Fitting a minibinder to an IclR family regulator

The surface in question is a mostly helical patch on an IclR family transcriptional regulator from Burkholderiales, where hydrophobic side chains mix with a few polar ones. A 63-residue minibinder covers it, mainly with its first two helices.

Target, possibly one domain of the protein: MAAEKTPSLPSHTKKTCELFRLLAGYDHVGLAPGEIAKALGVGAPWVSVNLPLLAELDFVERIPDTPRWRLGVTFIRIANTAFSANADAQGALQQRMRNMSTSF

Starting binder: SNAVEELKSTVRELAELVKNSSDNAKSFGYSIVVFLAQVLVEKGQMTEEEADEAQEEFKKLTS

Predicted complex (target, then binder):
């Protein structure tokens, strides 16, 4: 039994965290579904099932007129609150939040 | 300037957002808490123990 190699986090939680970290690194350009699947080491069905569900909550979003995904508005607002004491993390997200403000 | 308090505030906000939603939504909310905590630990802004406490608080609030 390989119990000691089993992560303490549920597998879907671990992959979802990896997704958020991945998208945070490509927020300005987004990533296509195939690129996401390859980077996370998951099958295409994982991406096609989970990203739309995340999008229902605005945790991720599809960039208009492209097949590419990026972090969503709700995720960024929540992350900005959590990172308000950490200038490095907040700075990256704040640039995205500035763009959202001009979209009113 | 307490990253622990900011994350705890975020945990409560996110729990409110998903508390009346599906199990998938709660699981995704939990994943956000895990991600934010991991980033803060990596940046030296909180300990692993503090991160674990925030994650457990989210689970309590959404159970």
């Amino acid at each position: 039994m390989a119990a000691e190699k089993t992560p303490s986090l549920p597998s879907h939680t671990k992959k979802t965290c990896e997704l958020f970290r991945l998208l945070a690194g490509y927020d300005h350009v987004g990533l296509a579904p195939g690129e996401i699947a390859k980077a996370l080491g998951v099958g295409a069905p994982w991406v096609s099932v989970n990203l739309p569900l995340l999008a229902e909550l605005d945790f991720v979003e599809r960039i208009p007129d492209t097949p590419r995904w990026r972090l969503g508005v709700t995720f960024i607002r929540i992350a900005n609150t959590a990172f308000s004491a950490n200038a490095d993390a907040q700075g990256a997200l704040q640039q995205r939040m500035r763009n959202m403000s001009t979209s009113f | 300037s307490n990253a622990v308090e900011e994350l705890k505030s975020t945990v409560r906000e996110l729990a409110e957002l998903v508390k009346n939603s599906s199990d998938n939504a709660k699981s995704f909310g939990y994943s956000i808490v895990v991600f934010l905590a991991q980033v803060l630990v990596e940046k030296g802004q909180m300990t692993e123990e503090e991160a674990d406490e925030a994650q457990e608080e989210f689970k309590k609030l959404t159970s």

All structures and binding effects here come from prediction, and none from a laboratory test. Each trial makes substitutions in the best design so far, initially the starting binder.

Q: Binder V39 rests on target F83, and Q45 on target N86. I'm tempted to drop V39I/Q45L from the panel. Would that mean missing a better binder?

A: No, drop it; predicted binding declines steeply. Both new side chains keep the same partners, while binder E6 gains target A85 and binder T10 loses target I78. These small changes don't explain the decline.

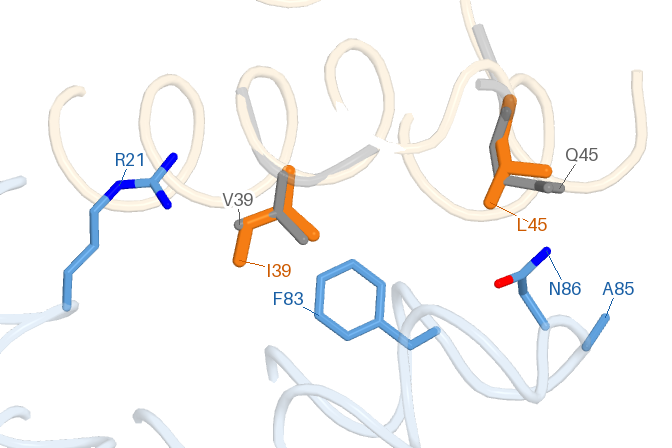
V39I/Q45L near target F83 and N86, with old side chains gray, new ones orange and target residues blue. Each close-up shows one of several predicted models, with close polar atoms joined by dashes; the description keeps to bonds found in a majority of the models.

Q: Binder L7 grazes target A82, and I32 sits against target F20, F59 and F75. What's the likely effect of L7F/I32V?

A: Likely a large loss in binding, with no reliable pose. Valine may underfill the aromatic pocket, though the added bulk at position 7 could also be responsible.

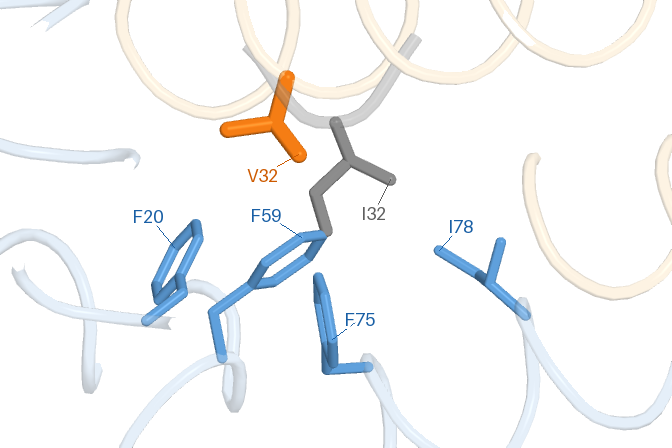
I32V among target F20, F59, F75 and I78.

Q: Binder F28 contacts target L53, L54 and F59, and L40 contacts target F83. Would F28L/L40F be preferred over the best design so far?

A: No, the reference is predicted to bind far better. L28 trades target F59 for H12 and N50, and F40 adds target A82. The pose shifts, and binder E6 and T10 lose their hydrogen bonds to the target. Either substitution might unseat the helices.

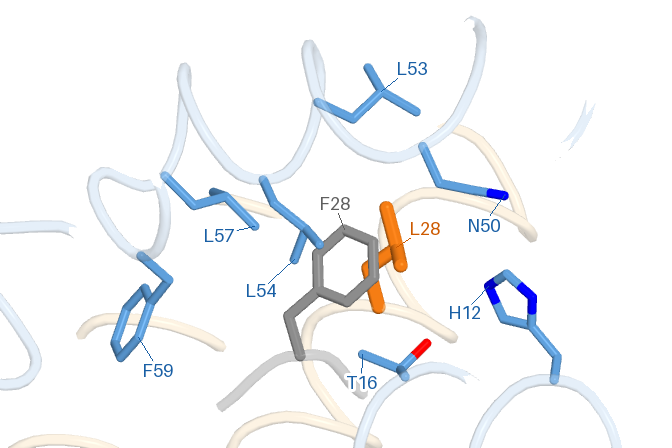
F28L beside target H12, N50, L53, L54 and F59.

Q: Binder S31 lies against target T16. Is binding better after S31D, or not?

A: Not. It's predicted to be much worse, with no dependable placement. A larger, charged side chain probably fits poorly here.

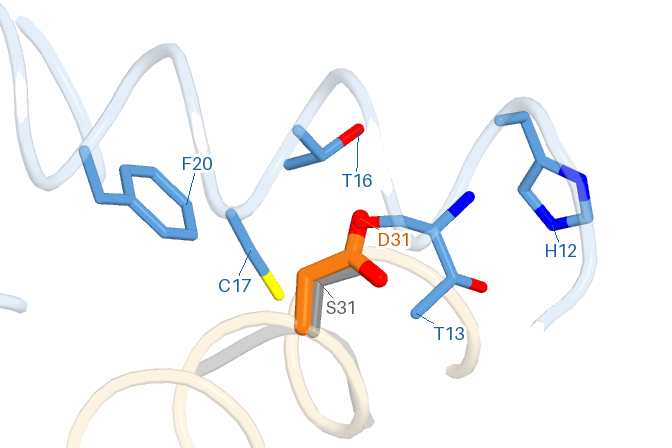
S31D, overlaid on the earlier pose, near target T13, T16 and C17.

Q: Binder E6 touches target A82 and hydrogen-bonds to target S84, while F35 meets target F20, R21 and F75. Would skipping E6K/F35Y mean missing a better binder?

A: No, skip it; modelled binding falls sharply and the pose becomes uncertain. Tyrosine may push a hydroxyl into a greasy site, but the charge reversal at position 6 could matter too.

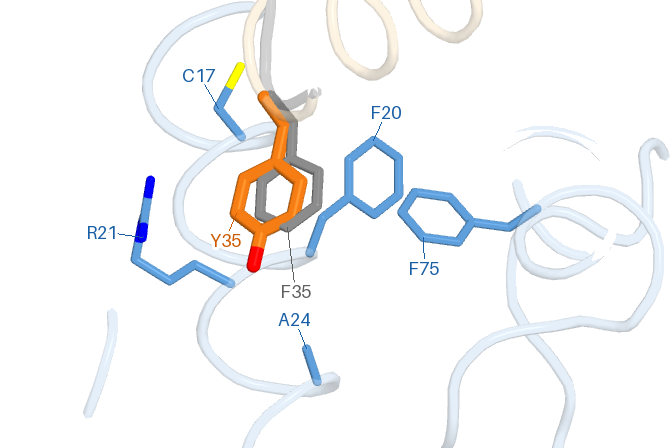
F35Y, overlaid on the earlier pose, near target F20, R21 and F75.

Q: Binder L36 nestles against target A79 and F83, and Q45 against target N86. What should we expect from L36F/Q45T?

A: Likely a major loss in binding, without a trustworthy pose. The ring may crowd target A79, although threonine's part is unknown.

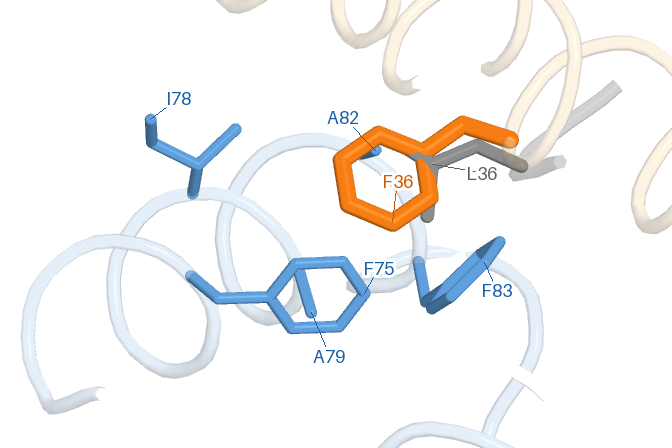
L36F near target A79, A82 and F83.

Q: Binder E6 meets target A82 and S84, while T10 touches target I78 and A82 and hydrogen-bonds to the A82 backbone. Would E6N/T10F be preferred for engaging the target?

A: No, the reference is computed to bind much better, and the variant has no clear placement. Phenylalanine cannot make threonine's side-chain hydrogen bond and may be too large.

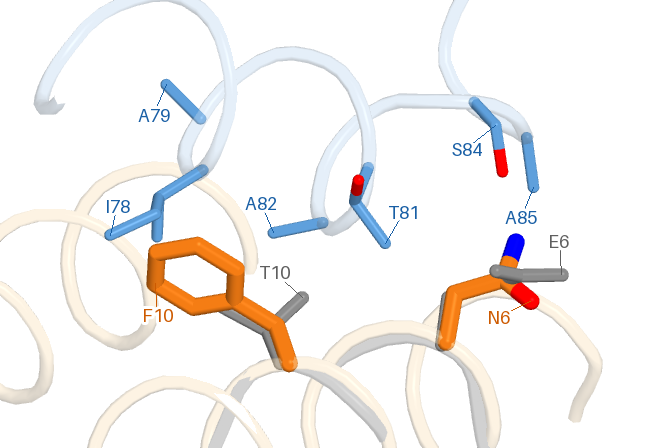
E6N/T10F, overlaid on the earlier pose, near target I78, A82 and S84.

Q: Binder F28 leans on target L53, L54 and F59, and Q38 skims target L9, C17 and R21. Is binding better after F28Q/Q38N, or not?

A: Not. The prediction is far worse, with no convincing pose. A polar amide plausibly suits that hydrophobic patch poorly, though its effect isn't isolated.

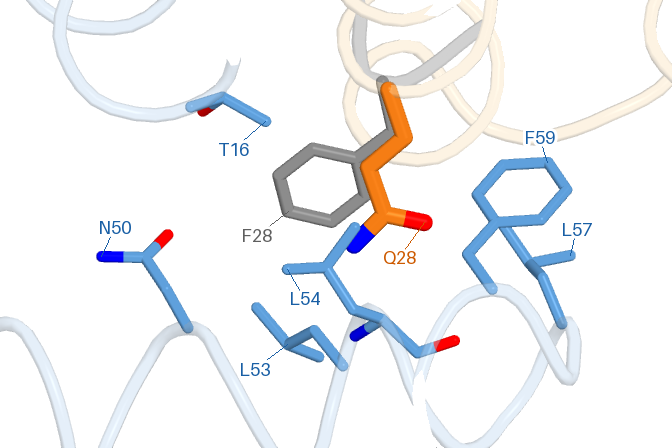
F28Q, overlaid on the earlier pose, near target L53, L54 and F59.

Q: Binder I32 touches target F20, F59 and F75. If I drop I32F, do I miss a better binder?

A: Yes, keep it; it is predicted to bind better and becomes the best design so far. F32 leaves target F20, retains F59 and F75, and reaches I78 and A79. Binder L36 gains target A82, while binder T10 loses target I78 and binder E6 loses target A82 and its S84 hydrogen bond. The ring probably fills the pocket more fully, consistent with the earlier loss involving valine.

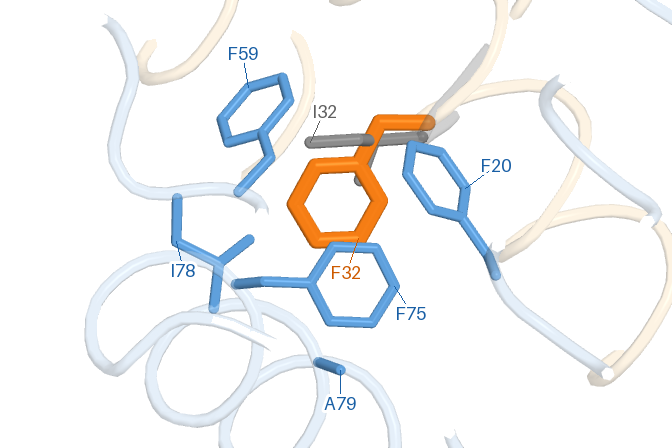
I32F among target F20, F59, F75, I78 and A79.

Q: Binder E6 now rests on target A85, and S27 brushes target H12 and T13. What's the likely effect of E6N/S27Q?

A: Likely a gain in binding, so both substitutions carry forward alongside I32F. N6 contacts target A82, and Q27 settles against target H12. Glutamine's reach may help, but the credit can't be divided. The result also points to T10F as the trouble in E6N/T10F, though the background differed.

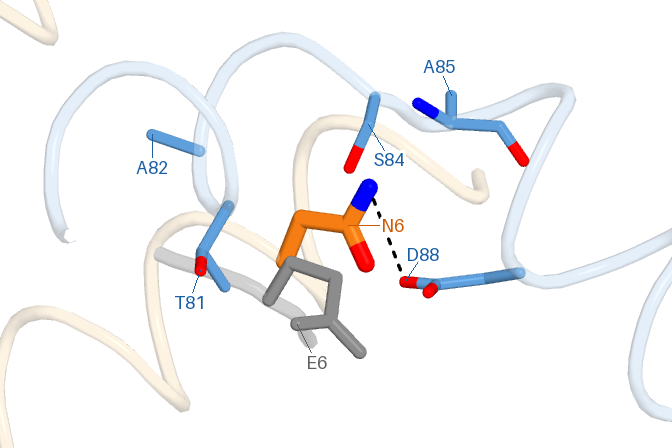
E6N near target T81, A82, S84 and A85.

Q: Binder S31 still sits against target T16. Would S31T be preferred over the best design so far?

A: No, the reference is predicted to bind far better, and the variant finds no reliable pose. Since both aspartate and threonine lose here, space seems tight, even for an extra methyl group.

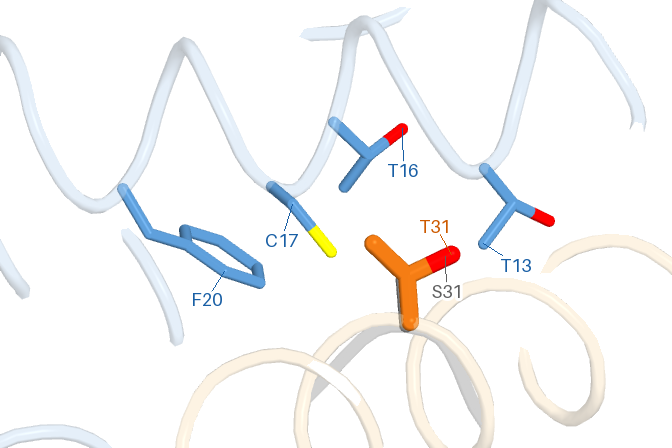
S31T, overlaid on the earlier pose, near target T13, T16 and C17.

Q: Binder L14 contacts target F59 and I78, and V18 grazes target L57. Is binding better after L14F/V18K, or not?

A: Not. It's modelled as much worse, with the placement in doubt. F14 might crowd a site shared with binder F32, or K18 might bring charge too near hydrophobic surface.

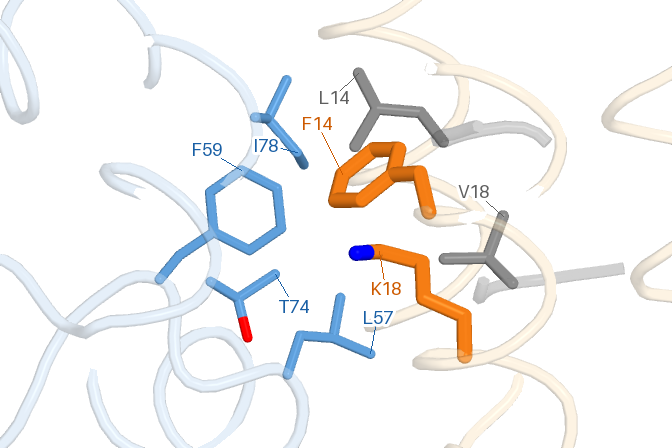
L14F/V18K near target L57, F59 and I78.

Q: Binder N2 only brushes target A85, while N6 lies on target A82. Would leaving out N2V/N6W cost me a better binder?

A: No, leave it out; predicted binding plunges and no credible pose emerges. Tryptophan may be too bulky for this edge, though valine could contribute.

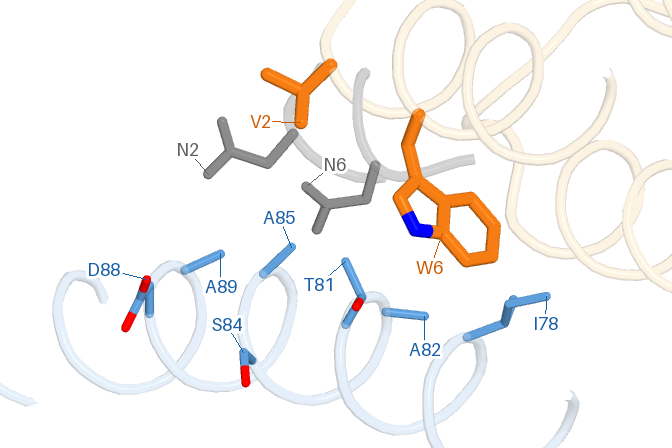
N2V/N6W near target T81, A82 and A85.

Q: Binder F35 presses on target F20, R21 and F75. What's the likely effect of F35E?

A: Likely a large loss in binding, with no settled pose. Glutamate could in principle pair with R21, but that apparently cannot replace a ring among aromatic neighbors. Like the tyrosine variant, this suggests the site dislikes polar groups.

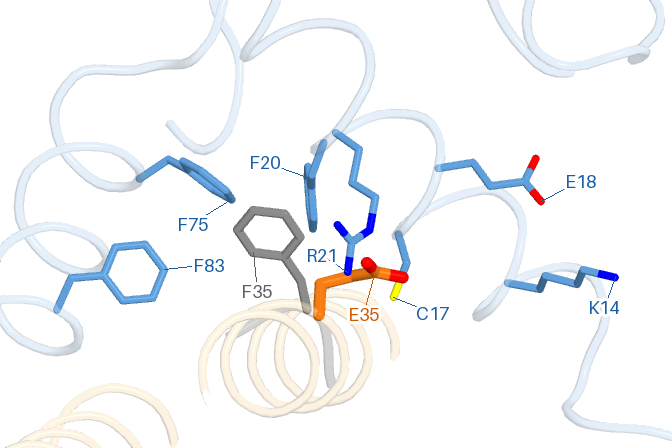
F35E, overlaid on the earlier pose, near target F20, R21 and F75.

Q: Binder T10 now touches target I78, T81 and A82, and E42 forms a salt bridge with target R21. Would T10A/E42F be the preferred design?

A: No, the reference is expected to bind far better, and the variant can't be placed with confidence. Alanine offers less packing surface and phenylalanine cannot form the salt bridge, so either may be costly.

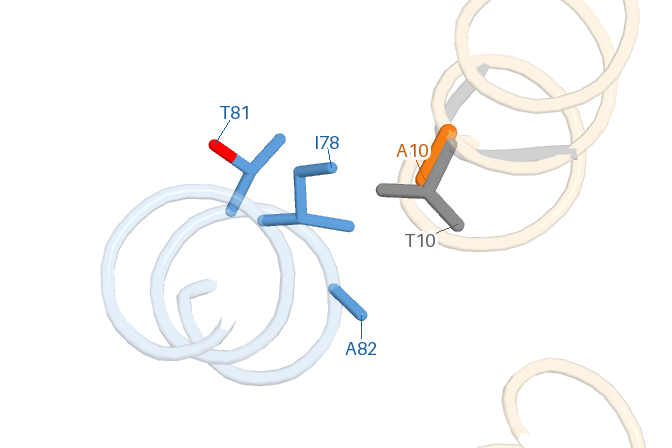
T10A, overlaid on the earlier pose, near target I78, T81 and A82.

Q: Binder N24 skims target L53, and V39 rests on target F83. Is binding better after N24R/V39Q, or not?

A: Not. It's predicted to be far worse, with an uncertain pose. Both residues grow and become more polar beside hydrophobic partners. Isoleucine at 39 also came with a loss, so size may matter, but neither variant isolates it.

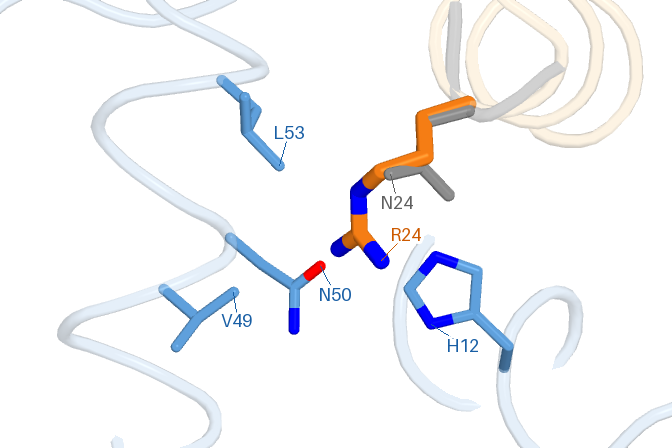
N24R, overlaid on the earlier pose, near target H12, N50 and L53.

Q: Binder F28 now spans target H12, T16, N50, L53, L54, L57 and F59, and E42 pairs with target R21. Would dropping F28V/E42Q mean missing a better binder?

A: No, drop it; computed binding declines heavily. V28 keeps only target L54, L57 and F59, and Q42 merely grazes target R21. Binder N24, F32 and Q45 gain target L53, F20 and N86 respectively, which seems not to offset the smaller side chain and lost salt bridge.

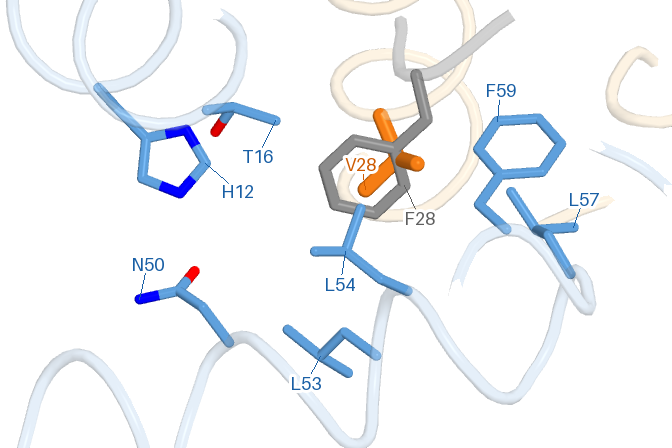
F28V near target H12, T16, L53, L54, L57 and F59.

The best design overall carries E6N/S27Q/I32F. It is predicted to bind far better than the start, with a confidently modelled interface.

Final binder: SNAVENLKSTVRELAELVKNSSDNAKQFGYSFVVFLAQVLVEKGQMTEEEADEAQEEFKKLTS

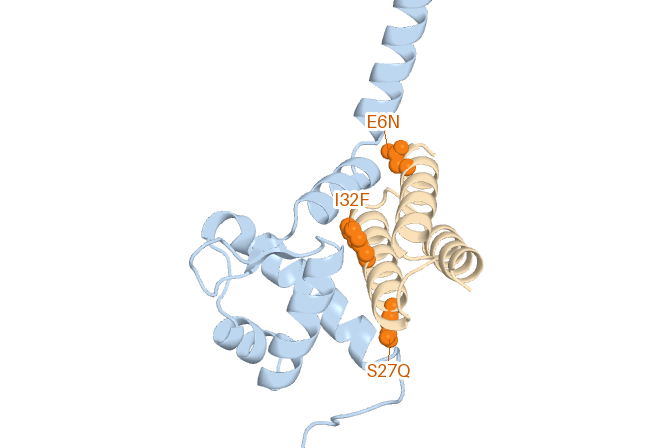
The final complex, with the target pale blue, the binder pale orange and the changed side chains as orange spheres.

For this target, the predictions favor an aromatic core on the binder's second helix: F28 over target L53, L54, L57 and F59, F32 against target F59, F75, I78 and A79, and F35 against target F20, R21 and F75. Around it they favor aliphatic side chains, with binder L14 by target F59 and I78, and binder L36, V39 and L40 around target F83. Binder position 31 is best left as a small serine against target T16. The favored polar residues are binder N6 and T10 by target A82, binder Q27 on target H12, and an acidic binder E42 opposite target R21.

The predictions argue against enlarging position 31, putting charge at 35, shrinking the aromatic core, or adding rings at 6, 10, 14, 36 or 40. Support is firmest at 31, 32 and 35, where substitutions were tried alone; the rest is inferred from paired changes.